Client: What is the target, and where does the binder sit?

Consultant: It is a DUF669 domain-containing protein from Flavobacteriales. The site spans a largely hydrophobic patch of strands, nearby loops and the C-terminus. A 71-residue minibinder meets it mainly through helix 3.

Client: The target sequence is: MKNSQTTLVNVKELPNLHLVEASPRELSSEYWTPETPGEYKVGVVLSLKEESYTDDKTGESILLPCIIMLSQNEDQTFSTIRNGSKRLYATIESAIESGELMVESTAVRITFLGKMKNKTNQFLSDKWSVKPLIY

The starting binder is: STAEMLRETKEKMARFKAGEDIDPDAMIAEMKRELAKLEEGSPAGLELKFNLALFRQAKRRHEAEERARRQ

Here is the predicted structure of the unmutated complex.
Amino acid sequence: MKNSQTTLVNVKELPNLHLVEASPRELSSEYWTPETPGEYKVGVVLSLKEESYTDDKTGESILLPCIIMLSQNEDQTFSTIRNGSKRLYATIESAIESGELMVESTAVRITFLGKMKNKTNQFLSDKWSVKPLIY
Amino acid sequence: STAEMLRETKEKMARFKAGEDIDPDAMIAEMKRELAKLEEGSPAGLELKFNLALFRQAKRRHEAEERARRQ
């Protein structure tokens, strides 16, 4: 029996969402934050983004780098991954500007080389190798 | 099937790299059409998106090699 008094379009009741199957599509992506020198990923850069969020202490908006890439895993499955390194972001951005790397069109190996002390201050900077793949 | 489409796509990419007369722009267009049929973020969608990127790179390399031969 439809209950037209309670609906604009006389729709049926919402199904129990605990019982339905989920799409195989994963909407989130994992951050890749290497700690060991020599750790690497192979893939293609999908985008460079700066994401804003509000600092709870000051109320200021802060822009953080985000590199999004489509990586081939060692088992030959594929994952979308994110990385937040300012130094890697700058390297990839420069390669895009020079035409050496094209988003969605250049396969690369990105290797974390470790953290090294800056010449100009006492802080550590992450170091990266980005190499286009030849196949 | 989706698995069959992925396999056929990889085979055609290999044939292009081997020098067969395959129109790379037509192949890119077909891969984009197939990608549009797949759910974004699905395993098959991610694989096809990756293969499309590899093929674009292969096309650029081929065109550069052809320019070098004509000099």
């Amino acid at each position: 029996m439809k209950n037209s008094q309670t609906t604009l379009v006389n729709v049926k009741e919402l199904p129990n969402l605990h019982l339905v199957e989920a799409s195989p599509r994963e909407l989130s992506s994992e951050y890749w934050t290497p700690e060991t020198p020599g750790e690497y990923k192979v893939g293609v850069v999908l985008s460079l983004k700066e994401e804003s969020y509000t600092d709870d202490k000051t109320g200021e908006s802060i822009l953080l780098p985000c590199i999004i890439m489509l990586s081939q895993n060692e088992d030959q499955t594929f994952s979308t991954i994110r990385n937040g390194s300012k130094r890697l972001y700058a390297t990839i951005e420069s390669a895009i500007e020079s035409g050496e790397l094209m988003v969605e069109s250049t396969a690369v190996r990105i290797t974390f080389l470790g953290k090294m002390k800056n010449k100009t201050n006492q802080f550590l900077s992450d170091k990266w190798s980005v190499k286009p793949l030849i196949y | 099937s989706t698995a069959e489409m992925l396999r056929e796509t990889k085979e055609k990419m290999a044939r292009f790299k081997a020098g067969e007369d395959i129109d790379p722009d037509a192949m890119i267009a077909e891969m984009k059409r197939e990608l549009a049929k797949l759910e974004e973020g699905s395993p098959a969608g991610l694989e096809l998106k990756f293969n499309l990127a590899l093929f674009r790179q292969a096309k650029r390399r081929h065109e550069a090699e052809e320019r070098a031969r004509r000099q």

Consultant: Every structure and outcome here is computed, not measured. Each trial modifies the best binder so far, the incumbent, and is compared with it.

Client: Trial 1 makes K17L, F50Y, A53R and R61L. What happens?

Consultant: Predicted affinity is far lower, and the binder cannot be placed reliably. Its small A53 lies against target V44 and E104, where arginine may not fit, but any of the four substitutions could contribute.

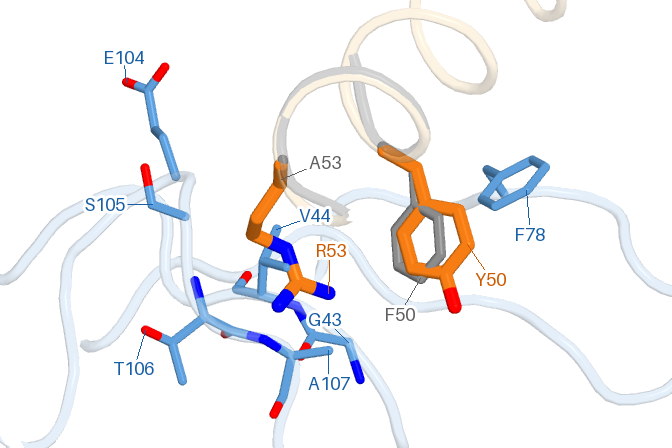
F50Y and A53R overlaid on the earlier pose near target V44, F78 and E104, with old side chains gray, new ones orange and target residues blue. Each close-up shows one of several predicted models, with close polar atoms joined by dashes; some don't hold up in repeat predictions, and the text doesn't count them.

Client: Trial 2 combines E47W, Q57K, R60S and R61I.

Consultant: The calculation strongly disfavors it. Binder Q57 and R60 start with hydrogen bonds to target S105, T106, A107 and L133. Their replacements may break these, though no dependable pose confirms it.

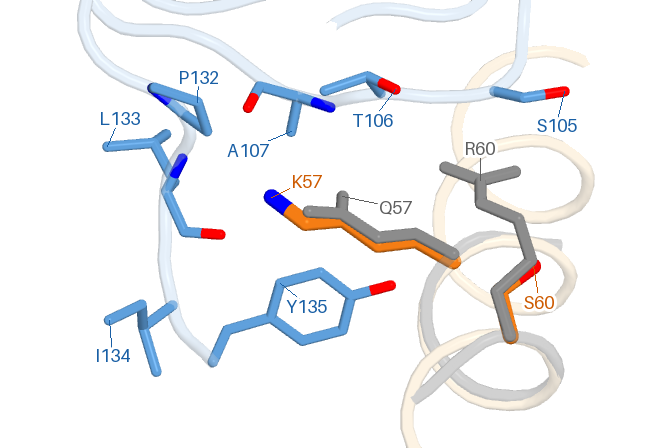
Q57K and R60S overlaid on the earlier pose near target S105, T106, A107 and L133.

Client: What about F50I alone, in trial 3?

Consultant: It is expected to reduce affinity sharply, leaving the pose uncertain. The binder's F50 ring rests against target G43, V44, L70, Q72 and F78, a surface that shorter, branched isoleucine probably cannot cover.

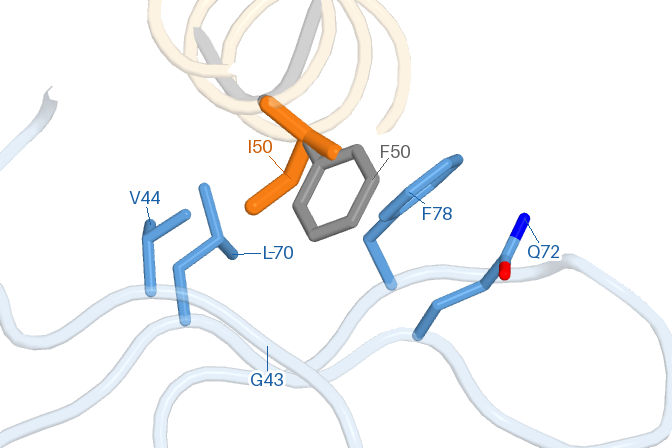
F50I overlaid on the earlier pose near target V44, L70 and F78.

Client: Trial 4 pairs E39I with K49R.

Consultant: Predicted affinity is higher, and both enter the incumbent. Binder R49 keeps lysine's contact with target L70, adds target L46 and forms a salt bridge with target E104. In the binder's loop, I39 gives up a hydrogen bond to target S23. Arginine's reach plausibly helps, but neither substitution is tested alone.

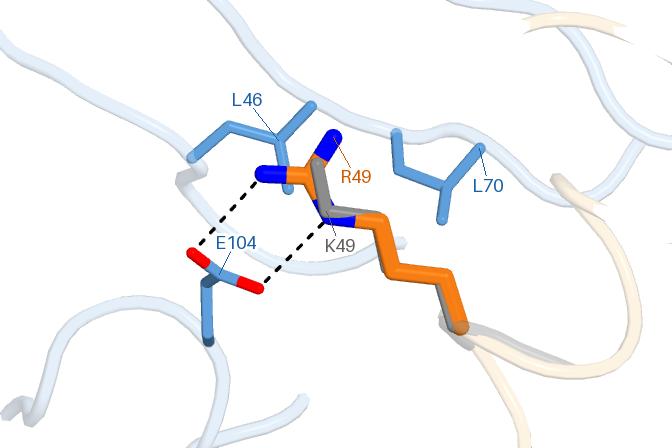
K49R beside target L46, L70 and E104.

Client: Trial 5 tries E40V, E47F, R49L and R61K.

Consultant: The predicted effect is strongly negative, with no trustworthy pose. Leucine cannot keep binder R49's salt bridge to target E104, one possible cause among several.

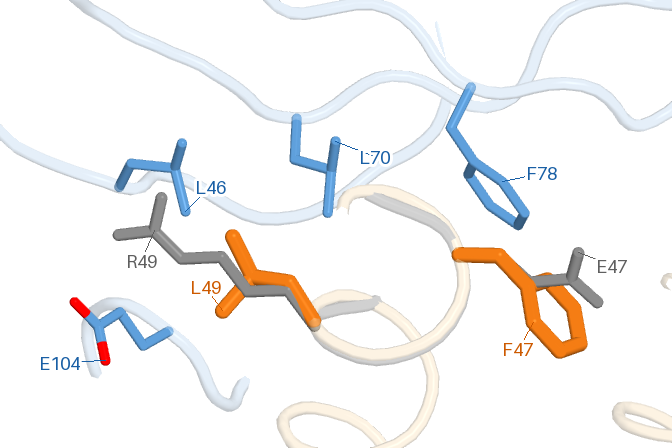
R49L and E47F near target L70, F78 and E104.

Client: And trial 6, with K17Y, E40D, L46V and E47Y?

Consultant: That set is predicted to be highly deleterious. Binder L46 touches target L70, F78 and S79, which valine may be too short to reach, but the geometry is unresolved and the causes are mixed.

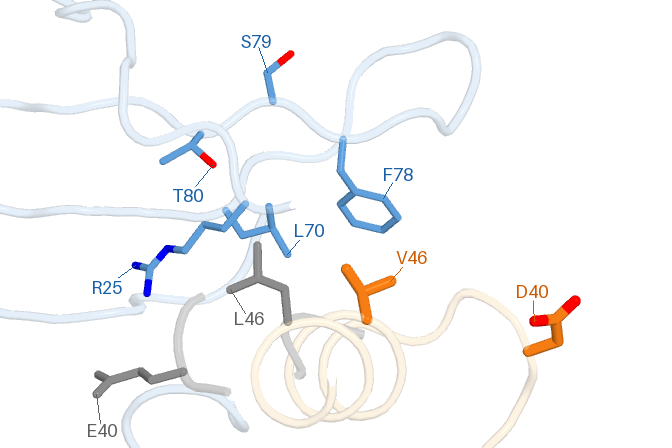
L46V and E40D near target R25, L70 and F78.

Client: Trial 7 introduces T2D, A14E, A58M and A68R.

Consultant: They are expected to enhance affinity, and all four carry forward. On binder helix 3, A58 only grazes target Y135, whereas the longer, flexible methionine settles against it. The other three make no lasting target contact, yet could contribute indirectly. Binder R60 also gains a hydrogen bond to target S105, while binder Q57 loses one to target L133.

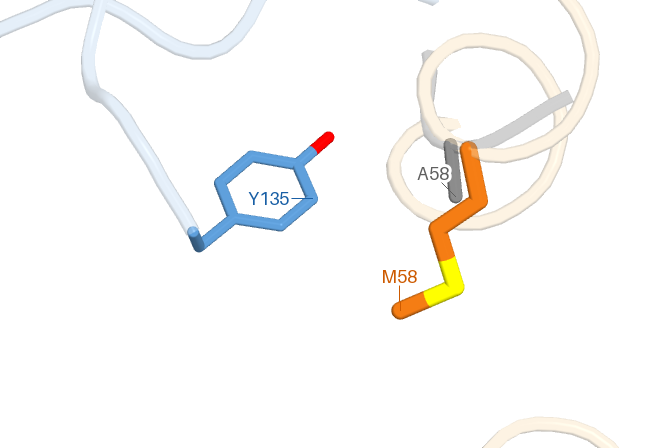
A58M beside target Y135.

Client: How do E47Y and R60Y fare in trial 8?

Consultant: Predicted affinity is much lower. The tyrosines retain contact with target F78 and M102 respectively, but binder R60's hydrogen bond to target S105 disappears. Packing alone may not satisfy that loop, although E47Y could share the blame.

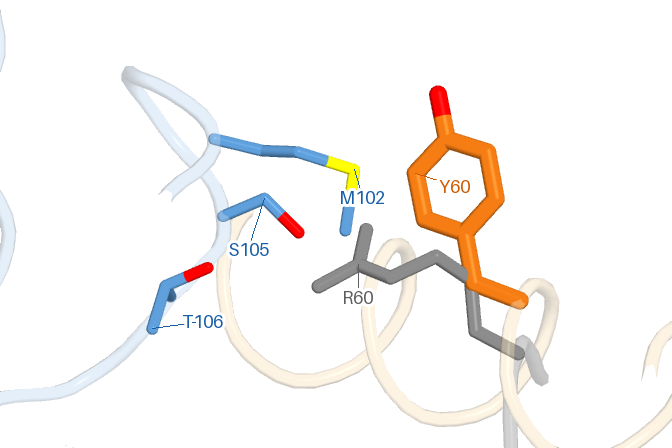
R60Y near target M102, S105 and T106.

Client: Trial 9 makes L46K and L54S.

Consultant: The pair is heavily disfavored. Binder K46 still meets target L70 and F78, but brings charge to a hydrophobic patch. Binder S54 scarcely reaches target Y135, and binder M58 loses its packing there too. Either disturbance could be costly.

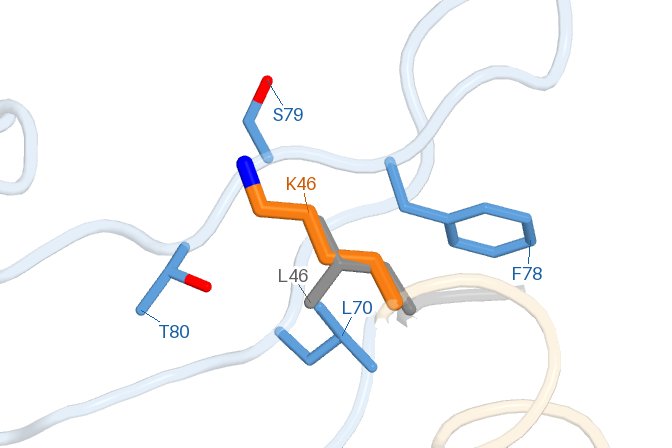
L46K near target L70 and F78.

Client: Trial 10 tests E47W by itself.

Consultant: Its predicted effect is large and negative. Tryptophan lies against target F78 just as glutamate does, so the contacts do not explain the drop.

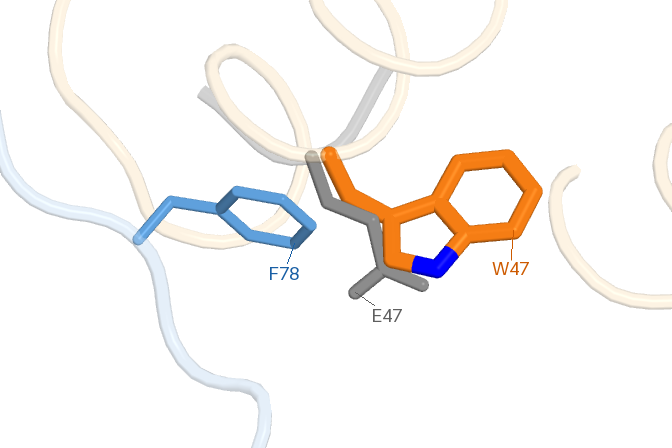
E47W beside target F78.

Client: What does R56T do in trial 11?

Consultant: It lowers predicted affinity. Binder R56 donates a hydrogen bond to the target E104 backbone and leans on target S105; threonine seems too short for either job. Binder F50 and A53 also lose contact with target V44 and E104, respectively.

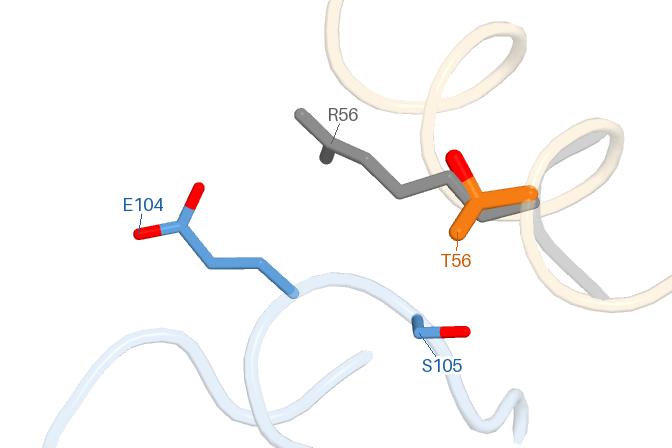
R56T near target E104 and S105.

Client: Trial 12 combines E47M, R56E, Q57Y and R61E.

Consultant: A steep fall in affinity is expected, and no clear pose emerges. Binder R56 and R61 hydrogen-bond to the target backbone at E104 and Y135. Glutamate cannot donate such bonds and reverses the charge, which may explain part of the fall.

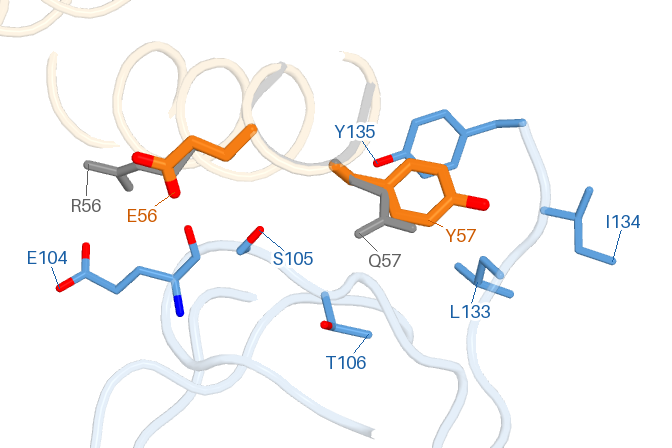
Q57Y and R56E overlaid on the earlier pose near target E104, S105 and Y135.

Client: Trial 13 pairs F50Y with R61N.

Consultant: This is predicted to be deleterious. Binder Y50 keeps most of phenylalanine's contacts but loses target V44, while the shorter binder N61 drops the hydrogen bond to target Y135. Their effects cannot be separated.

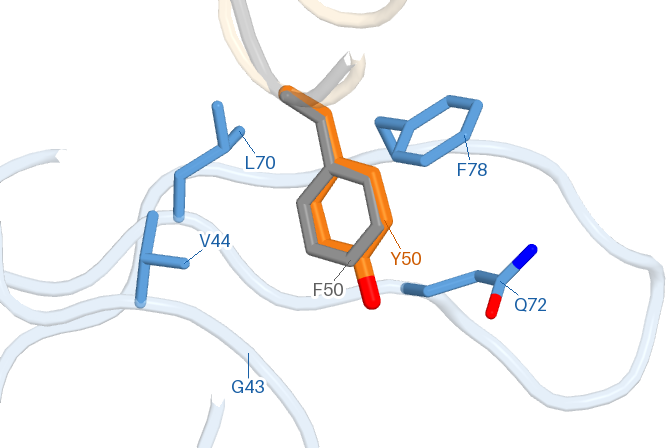
F50Y among target V44, L70, Q72 and F78.

Client: What of R49N, F50V, L54Y and R60Y in trial 14?

Consultant: They are strongly disfavored by the calculation, which finds no convincing placement. The binder's salt-bridging arginine and central ring are removed together, so several interactions probably suffer.

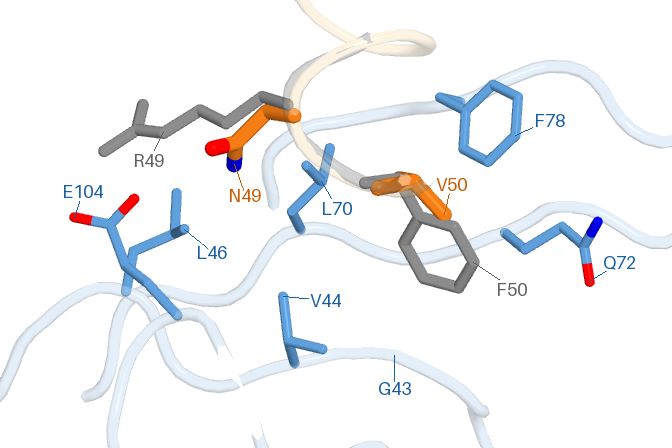
F50V and R49N overlaid on the earlier pose near target L70, F78 and E104.

Client: Trial 15 makes R60Q and R61Q.

Consultant: Predicted affinity is far lower. Their hydrogen bonds to target S105 and Y135 vanish, though contact with target M102 survives. Glutamine is polar, but arginine's length or charge appears to matter at one or both positions.

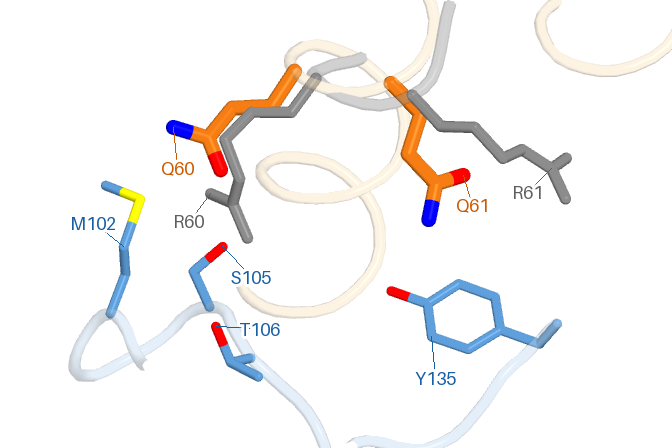
R60Q and R61Q near target M102, S105 and Y135.

Client: Trial 16 tries R49K, F50L, L54W and R61F.

Consultant: The predicted effect is severely negative, and the pose is indeterminate. Binder positions 50 and 54 stay hydrophobic but change shape, which may spoil their fit. Losing the arginines that engage target E104 and Y135 could matter as much.

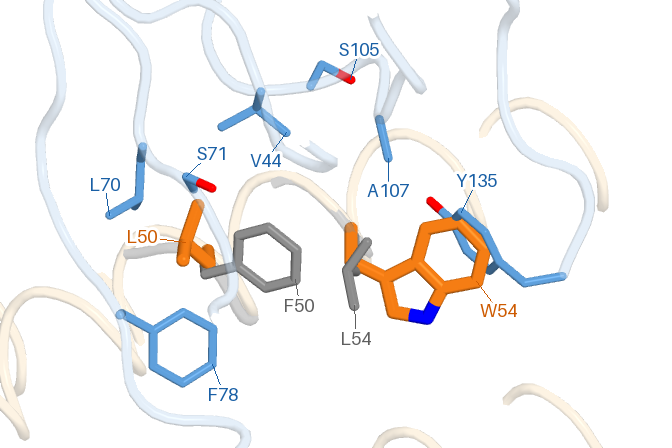
F50L and L54W overlaid on the earlier pose near target V44, F78 and Y135.

Client: And A18G with E34N, in trial 17?

Consultant: They are predicted to be about neutral, so the incumbent stays. These positions, on binder helices 1 and 2, have no persistent target contact before or after.

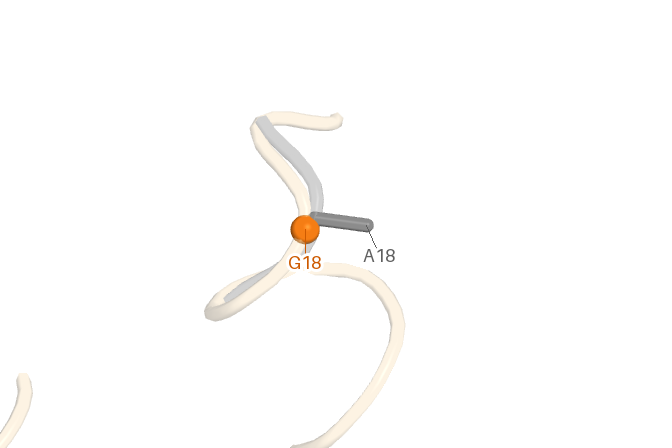
A18G, with no target residue close enough to draw.

Client: Trial 18 uses L46T and L54T.

Consultant: They are expected to reduce affinity greatly, with no reliable pose. The leucines cover target L70, F78 and Y135, and smaller, more polar threonines probably do that poorly.

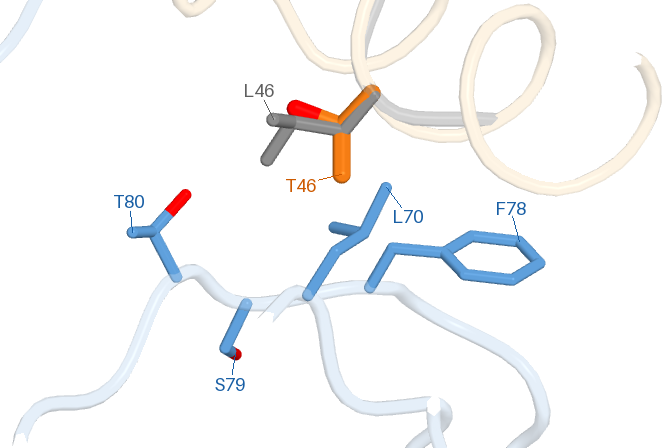
L46T overlaid on the earlier pose near target L70 and F78.

Client: What does Q57G do in trial 19?

Consultant: It is predicted to be beneficial and joins the incumbent. Binder Q57 rests on target Y135, whereas glycine only brushes target S105 and Y135. Elsewhere, the binder's E40 backbone regains a hydrogen bond to target R25. Glycine usually destabilizes helices, so perhaps relief of crowding compensates; the contacts do not settle it.

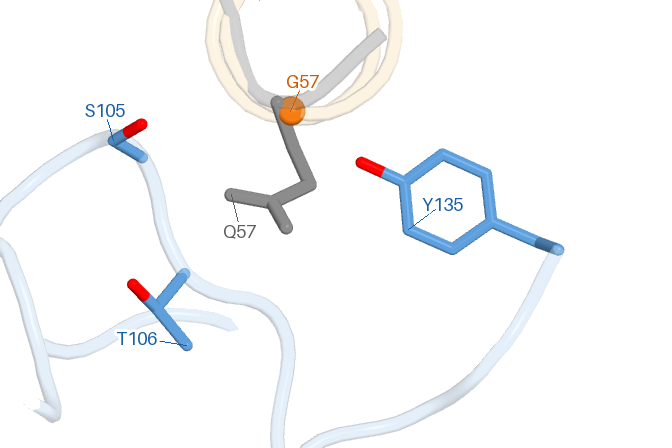
Q57G near target S105, T106 and Y135.

Client: Which design is best overall?

Consultant: The one carrying T2D, A14E, E39I, K49R, Q57G, A58M and A68R, with predicted affinity far higher than the start: SDAEMLRETKEKMERFKAGEDIDPDAMIAEMKRELAKLIEGSPAGLELRFNLALFRGMKRRHEAEERRRRQ

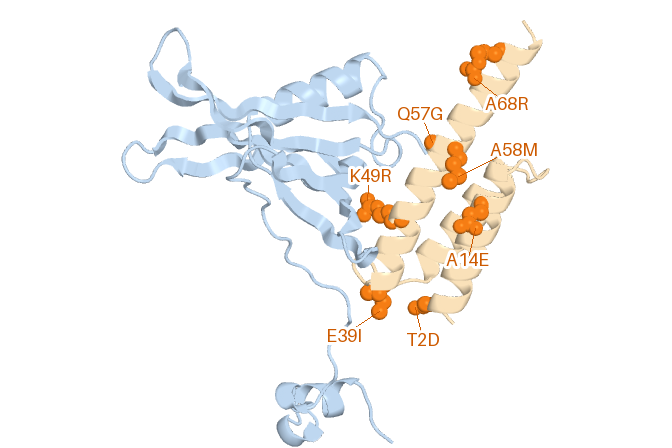
The final complex, with the target pale blue, the binder pale orange and side chains that differ from the start as orange spheres.

Client: So what does this target want from a binder?

Consultant: The predictions favor a helix with a closely fitted hydrophobic face. Binder F50 and L46 cover target L70 and F78, small binder A53 sits against target V44, and binder L54 and M58 meet target Y135.

Around that face, they favor arginines: binder R49 for a salt bridge with target E104, binder R56 and R61 for the target backbone at E104 and Y135, and binder R60 for target S105 and T106. They also prefer glycine to glutamine at binder position 57, and glutamate to tryptophan at 47.

On the binder, they argue against replacing the F50 ring with an aliphatic side chain, making the leucines polar, or shortening the arginines or reversing their charge. Only F50I, E47W, R56T and Q57G are tested alone, so the other preferences are less certain.